Designing a minibinder against the chemotaxis protein CheW

Our target is CheW from Gammaproteobacteria, an adaptor protein that couples chemoreceptors to the kinase CheA. The site we are looking at is a largely hydrophobic stretch of beta strands, bordered by loops that offer both nonpolar side chains and polar groups.

Here is the target sequence: MIMGMPKKSSPFELLLDIDQLYRSVGDNLPEQKVLQSKTWTGIGFQLDSHYFVIGIDHLEEIILEPSYTYIPIVKPWLKGVANMRGHLLPVMDLNKLFGMTSGTSRKQHRVMAVKSPDEGYVGFLVDAVYGMQHFSMDSILSTKTVDVPELLLPFVSGVYQGGQQNWLVFDAKSFMASSQFLAIGQ

And here is the starting binder, 70 residues in three helices: SKILSKEEIVDVIEEILKFAEKLVEKFEKKGEKVDKESLRRLVKFIIRAFVDGSNIDDDAEEYVKKFLSQ

The predicted pose of the binder on its target:
Amino acid sequence: MIMGMPKKSSPFELLLDIDQLYRSVGDNLPEQKVLQSKTWTGIGFQLDSHYFVIGIDHLEEIILEPSYTYIPIVKPWLKGVANMRGHLLPVMDLNKLFGMTSGTSRKQHRVMAVKSPDEGYVGFLVDAVYGMQHFSMDSILSTKTVDVPELLLPFVSGVYQGGQQNWLVFDAKSFMASSQFLAIGQ
Amino acid sequence: SKILSKEEIVDVIEEILKFAEKLVEKFEKKGEKVDKESLRRLVKFIIRAFVDGSNIDDDAEEYVKKFLSQ
Repeated sequence: MIMGMPKKSSPFELLLDIDQLYRSVGDNLPEQKVLQSKTWTGIGFQLDSHYFVIGIDHLEEIILEPSYTYIPIVKPWLKGVANMRGHLLPVMDLNKLFGMTSGTSRKQHRVMAVKSPDEGYVGFLVDAVYGMQHFSMDSILSTKTVDVPELLLPFVSGVYQGGQQNWLVFDAKSFMASSQFLAIGQ
Repeated sequence: SKILSKEEIVDVIEEILKFAEKLVEKFEKKGEKVDKESLRRLVKFIIRAFVDGSNIDDDAEEYVKKFLSQ
């Protein structure tokens, strides 16, 4: 065991051990550093000049930008519909949604099919995908340490410093809970 | 700034349903099946995308909430 860290990376499976810790907490010992040496893995992607990572558990598939069937009542950010093996995939242009513009070639564009809370999928059109990125969870930084586009601030949960750029952690769960899924709520 | 009535929202929803019907026909002509739950989710997604940022009256809002809860 190289790092001495638990290999169970599910964020909530450690809650079973927390019950044990609660029984021992009354004696003022330092909290056990169960999160030390834990790693987090995401898929890297690009919007405009910014680099992001999304948790791999959110992704179903990454595809080349498809031919869309256009929707007659369209927000600028709703590109259209693609058919992903029988699943109708609405595709959102994230640059347009967040008030940014793409500078990359269309050949680099990808659609990330992301699992939605209703057991369906939504496509995110992005400028590029960079594959798996691995980080130490202890190295996460506050978003206050970097320039985050203002419209993205609610959906960036932290920052990892990489070799050549910072990686903004995209909080897909928070995004999928945002106003376009709750627009009718009071 | 225009406030949409229930009647106008019903017209929009009918246009979205016509789009969904054409979409199914398009893929079935190619011999491709469409998952029915996926179609239902798509219709709801488009309705939410339209209503987001729209000004609608109370009757229209009630109608949309009822439609989306099905």

Every structure here is computed, and every verdict on binding comes from a prediction about the interface, not a measurement.

Let's get our bearings. Binder helix 1 lays I16, F19 and L23 along the target loop running from T69 to I73. The binder's connecting loop passes target N83 and G86, and helix 2 sets L42 and F45 against the surface around target V81, L88, P90 and V122. Each variant is made from the best design so far, the incumbent, and compared with it.

1. We begin with I16V/L39Q/I46E, and predicted affinity falls sharply. On helix 1, the shorter V16 no longer holds contact with target I73. On helix 2, Q39 only grazes target L88, where leucine sat snugly, and E46 puts a carboxylate against target I71. Burying polar groups on a greasy surface is probably costly, though we can't divide the blame among these substitutions. The starting design remains the incumbent.

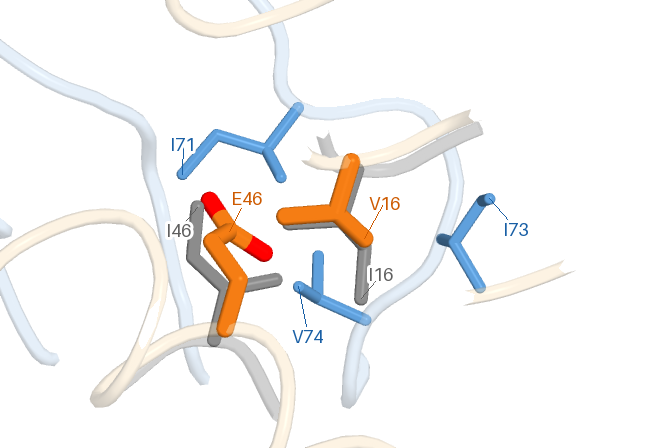
I46E and I16V beside target I71, I73 and V74, with old side chains in gray, new ones in orange and target residues in blue. Each close-up shows one of several predicted models, with close polar atoms joined by dashes; the text follows the consensus of the predictions, so the two can differ.

2. With F19L/K33D/D52E, predicted binding is weaker. The ring of binder F19 spans target T69, Y70, I71, P72 and V81, whereas leucine reaches only P72. The other substitutions add contacts: D33 in the loop makes a backbone hydrogen bond to target N83, and E52 on helix 2 meets target A183. The lost ring is therefore the likeliest cause, although it isn't tested alone.

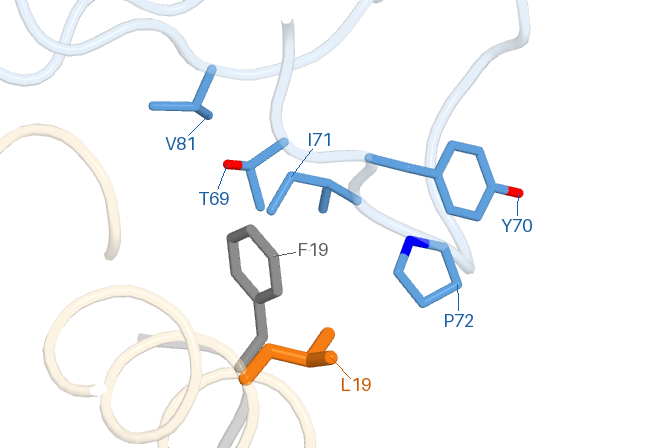
F19L with target T69, Y70, I71, P72 and V81.

3. Next comes D35N/R41N/F45V, for which predicted affinity decreases. Binder N35 keeps the loop's backbone hydrogen bond to target G86, and N41 trades a bond to the backbone of target D118 for one to that of Y121. Further along helix 2, V45 still touches target L78 and P90 but loses M92, V122 and F181. That shrunken hydrophobic footprint could explain the result, but the three effects are mixed together.

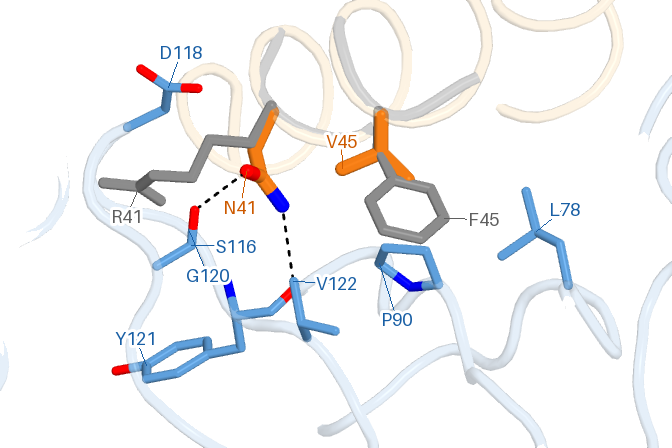
F45V and R41N near target L78, P90, D118, Y121 and V122, with the old binder laid onto the new pose.

4. V10A leaves predicted binding about the same. This helix 1 position has no lasting contact with CheW as either valine or alanine, so trimming it presumably takes nothing from the interface. We keep the incumbent, as we do whenever a variant merely matches it.

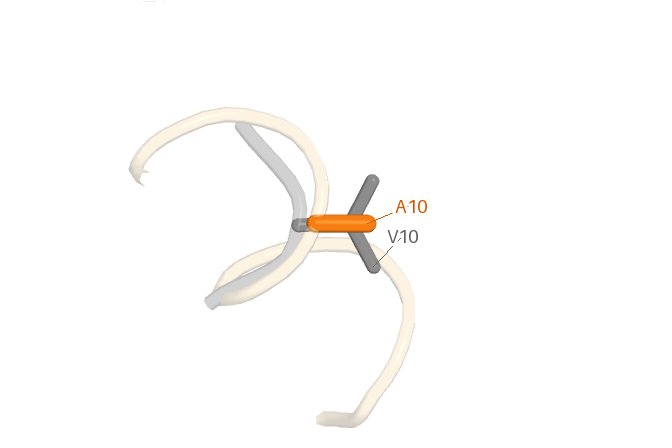
V10A, with no target residue close enough to be drawn.

5. For V34I/S38V/V64F, predicted binding is much weaker. In the incumbent, loop residue V34 rests on target L88, V64 on helix 3 meets target I184, and S38 on helix 2 hydrogen bonds to the backbone of L88. Valine has no hydroxyl to make that bond, which is one plausible problem. But the variant can't be placed reliably on the target, so we have no new contacts to check the idea against.

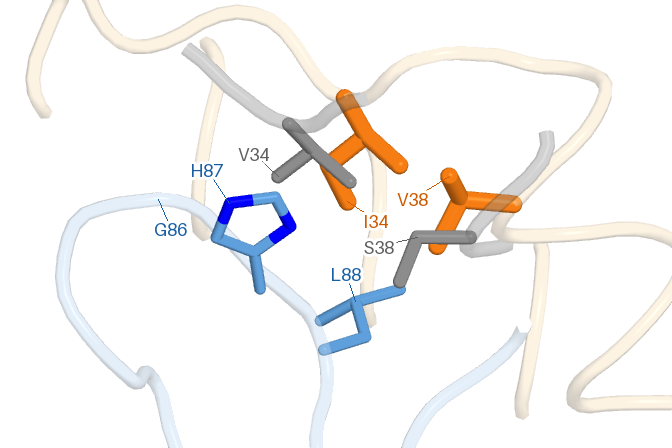
S38V and V34I with target G86, H87 and L88.

6. Now take L23R: predicted affinity falls. On helix 1, the leucine lies between target T69 and L88. Arginine hydrogen bonds to T69 but gives up L88, while binder K26 loses its own bond to T69 and binder V51 parts from target I184. It appears that we have only swapped one hydrogen bond for another, and paid for it in hydrophobic contact.

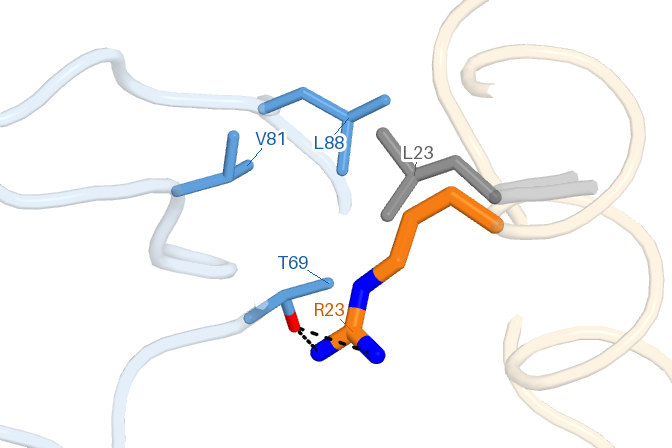
L23R with target T69, V81 and L88.

7. With R41N alone, predicted affinity is essentially unchanged. Asparagine drops the arginine's hydrogen bond to the backbone of target D118 but stays against E119 and G120, so that bond seems to be worth little. This also suggests that the loss in variant 3 comes from its other substitutions, most plausibly F45V.

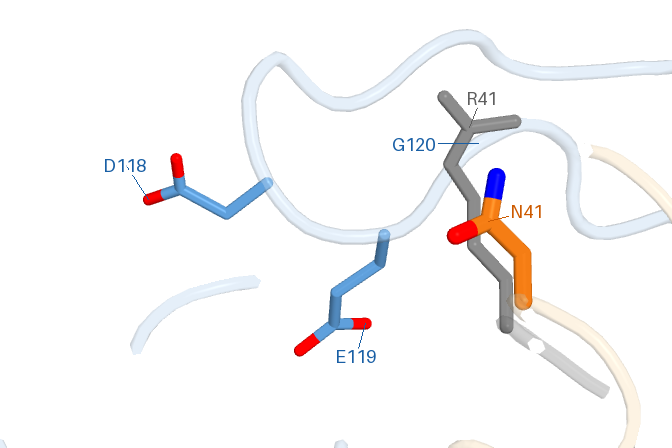
R41N with target D118, E119 and G120.

8. One residue along, we have L42R, and predicted affinity decreases steeply. Binder L42 sits in the middle of the interface, nestled among target V81, L88 and P90. With arginine there, no dependable bound arrangement emerges. The natural inference is that this nonpolar patch can't accommodate a long, charged side chain that must shed its water to enter.

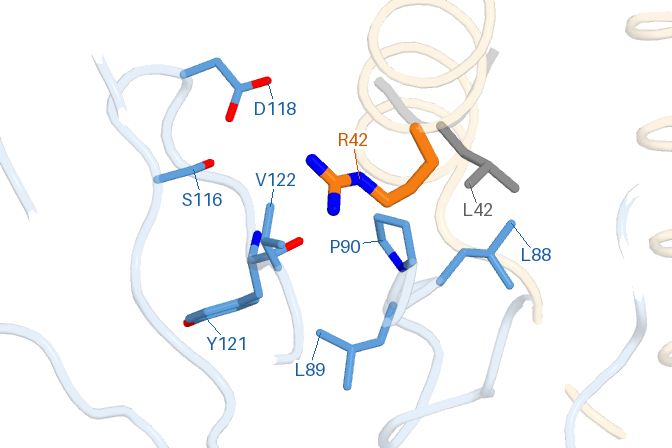
L42R laid onto the earlier design's pose, near target L88, P90, Y121 and V122.

9. D35E makes no appreciable difference to predicted binding. This loop residue bonds to target G86 backbone to backbone, and glutamate preserves that bond while adding some contact with the same glycine. A main-chain interaction can survive a change of side chain, which probably explains the tolerance.

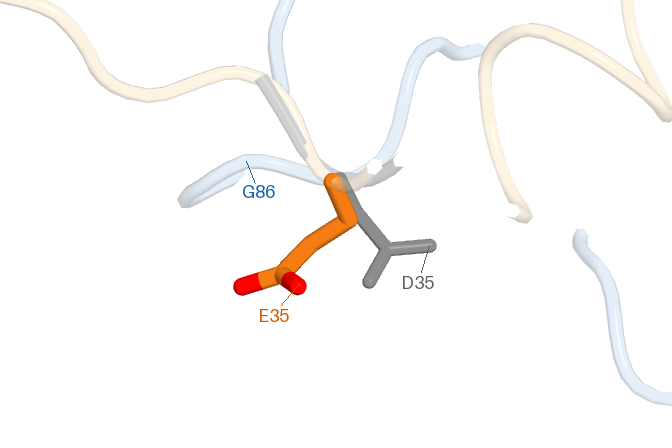
D35E beside target G86.

10. When we move to E61H, predicted affinity holds about level. The position is on helix 3, and neither glutamate nor histidine engages CheW consistently. Removing a negative charge here seems to matter little to the interface.

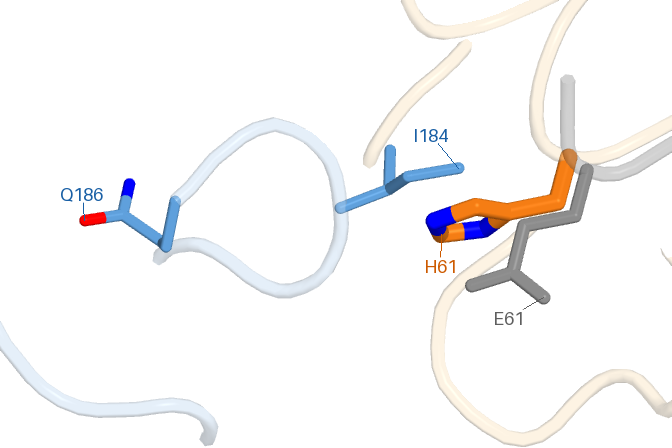
E61H with target I184 and Q186.

11. D52Y gives much the same predicted binding as the incumbent. Near the end of helix 2, the aspartate only skims target K75, S179, Q180 and A183. Tyrosine settles against S179, but a ring meeting a small polar residue at the rim probably buries too little nonpolar surface to help.

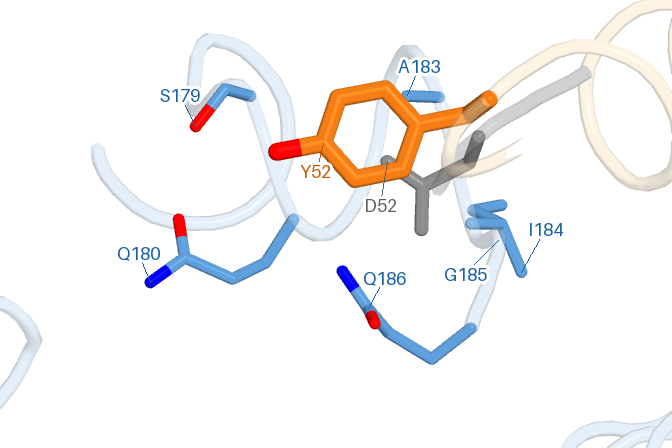
D52Y near target S179, Q180 and A183.

12. In E32Q/L42R/F45L, predicted binding is far weaker. These substitutions alter the binder's hydrogen-bonding partner for target N83 and both central hydrophobic residues of helix 2, and the modelled complex is too uncertain to read contacts from. L42R alone already does comparable damage, so we learn little about E32Q or F45L. The starting design is still the incumbent.

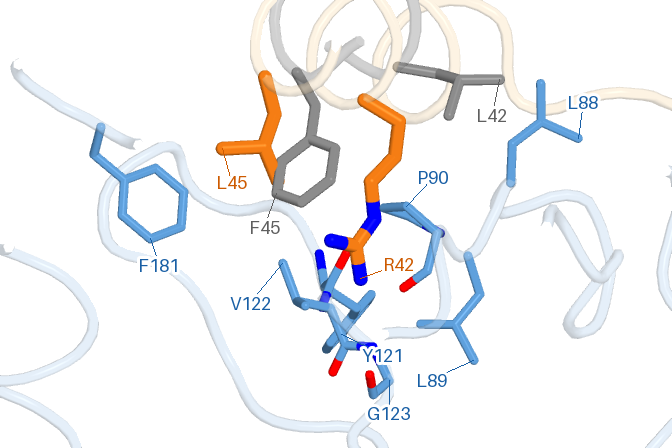
F45L and L42R laid onto the earlier design's pose, near target L88, P90, V122 and F181.

13. With K33Y/R41F/I47V, predicted affinity rises. Where R41 lay along the target's D118 to G120 stretch, F41 also reaches P90, S116 and V122, apparently extending the hydrophobic contact of helix 2. Binder R48 picks up a salt bridge with target D118. In the loop, Y33 makes a backbone hydrogen bond to target N83 and leans on G86, both of which lysine only brushed. Position 47 has no stable target contact before or after. This variant alone can't assign the credit, and all three substitutions go forward in the new incumbent.

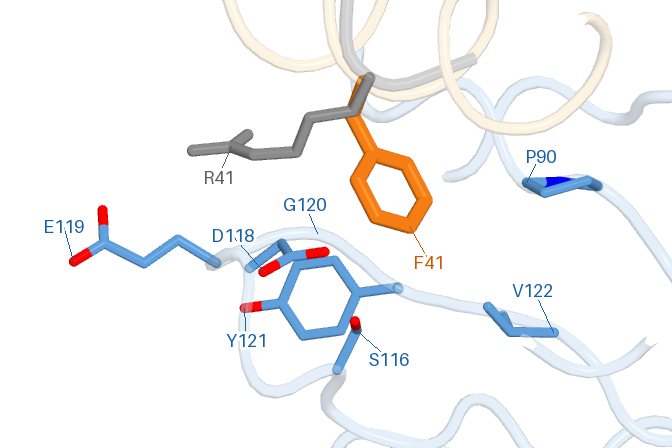
R41F with target P90, S116, D118, G120 and V122.

14. The reversion Y33K leaves predicted affinity roughly where it is. Lysine lets go of the bond to target N83 and hardly meets G86, while binder S38 gains contact with target L88. The tyrosine thus seems dispensable, which points to R41F as the main source of the previous gain, although I47V hasn't been separated from it. The incumbent keeps Y33.

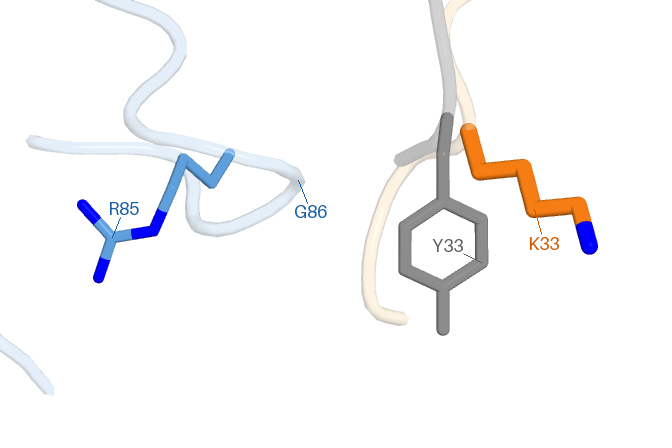
Y33K beside target R85 and G86.

15. Now S38L, and predicted affinity falls a long way. In the incumbent, this serine hydrogen bonds to the backbone of target G86 and L88. Leucine touches target H87 and Y121 but makes neither bond. The neighbouring binder loop suffers too: Y33 loses its hold on target N83 and G86, and D35 loses its backbone bond to G86. The larger side chain probably pries the loop away from the target.

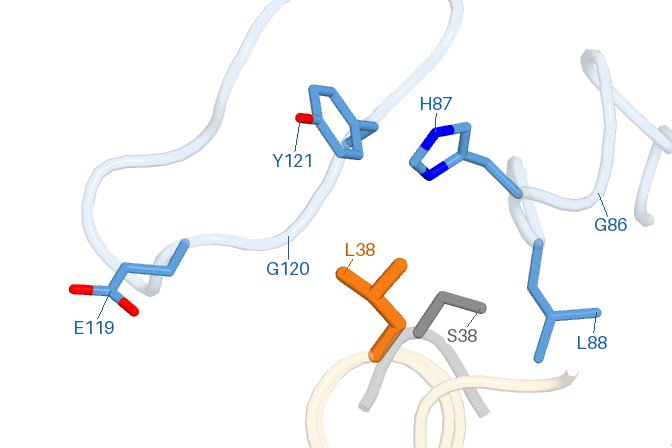
S38L with target G86, H87, L88 and Y121.

16. F27L/V34A/I46F yields weaker predicted binding. On helix 1, L27 scarcely reaches target N83 and L88, which the phenylalanine covered, while A34 still meets L88. F46 keeps target I71 and adds L78 and V81, but binder F45 loses L78 and binder Y33 slips off target G86. The new ring may be displacing its neighbour while the smaller residues leave L88 less well covered, though no substitution is isolated here.

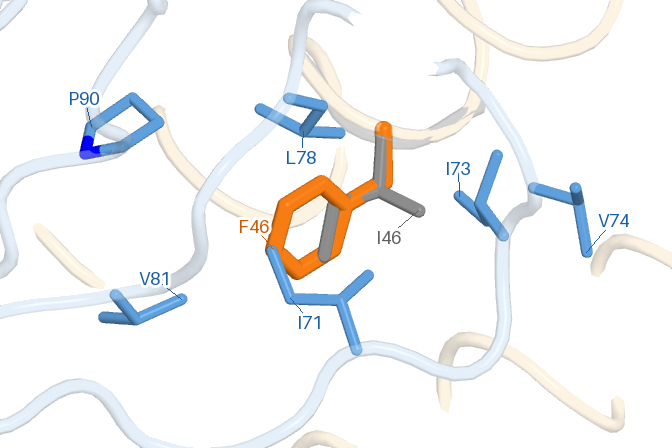
I46F among target I71, I73, L78, V81 and P90.

17. With A49V, predicted affinity increases. The alanine, one turn beyond F45 on helix 2, makes only glancing contact with target L78. Valine reaches the indole of target W77, so its extra methyl groups probably fill spare room at the edge of the hydrophobic patch. As a lone substitution it earns the credit, and it joins the incumbent.

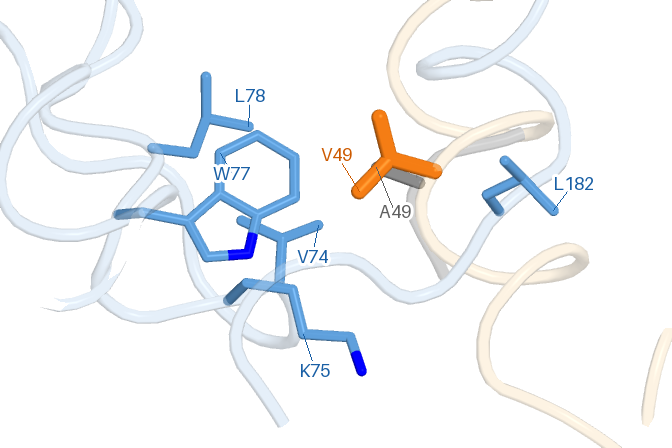
A49V with target V74, K75, W77, L78 and L182.

18. For I16F/S38A/G53D, predicted binding is weaker. F16 meets target I73 just as isoleucine did, and D53 on helix 2 gains a salt bridge with target K75. A38 fits against target H87 and L88 but lacks the serine's hydrogen bonds, and binder L23 loses touch with L88. The missing hydroxyl is a reasonable suspect, given the other variants at position 38, but its companions may contribute. The incumbent stands.

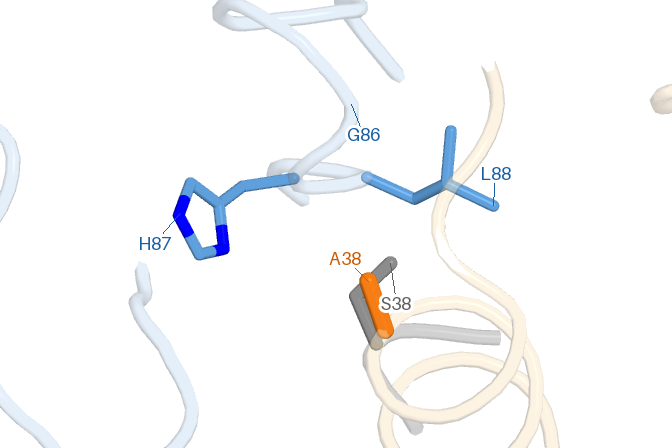
S38A with target G86, H87 and L88.

The best design overall is therefore variant 17, which differs from the start by K33Y/R41F/I47V/A49V. Its predicted binding is stronger than the starting design's, and its interface is modelled with confidence.

Here is its sequence: SKILSKEEIVDVIEEILKFAEKLVEKFEKKGEYVDKESLRFLVKFIVRVFVDGSNIDDDAEEYVKKFLSQ

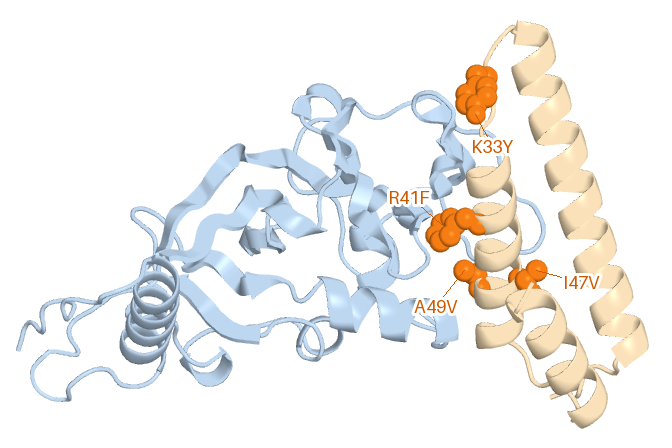
The whole final complex, with the target in pale blue, the binder in pale orange and the side chains that differ from the start as orange spheres.

So what does CheW want from a binder? The predictions favor a continuous hydrophobic face on helix 2. Binder L42 belongs at its center, on target V81, L88 and P90, and a modest nonpolar residue, V49, extends it to target W77. On helix 1, they favor leucine over arginine at position 23. With less certainty, because the evidence comes from combined substitutions, they favor aromatic rings at binder positions 41 and 45 over target P90 and V122, at 19 along the T69 to P72 loop, and at 27 beside L88, supported by aliphatic residues at binder positions 16, 39 and 46.

The polar residue they favor most clearly is binder S38, which can hydrogen bond to the target backbone at G86 and L88 and is small enough to let the adjoining loop lie close. Binder positions 10, 33, 35, 52 and 61 tolerate the substitutions tried, with little predicted gain or loss. What the predictions tell us to avoid is putting charge into the hydrophobic face, shrinking the rings that cover it, and replacing that serine with a bulky nonpolar side chain.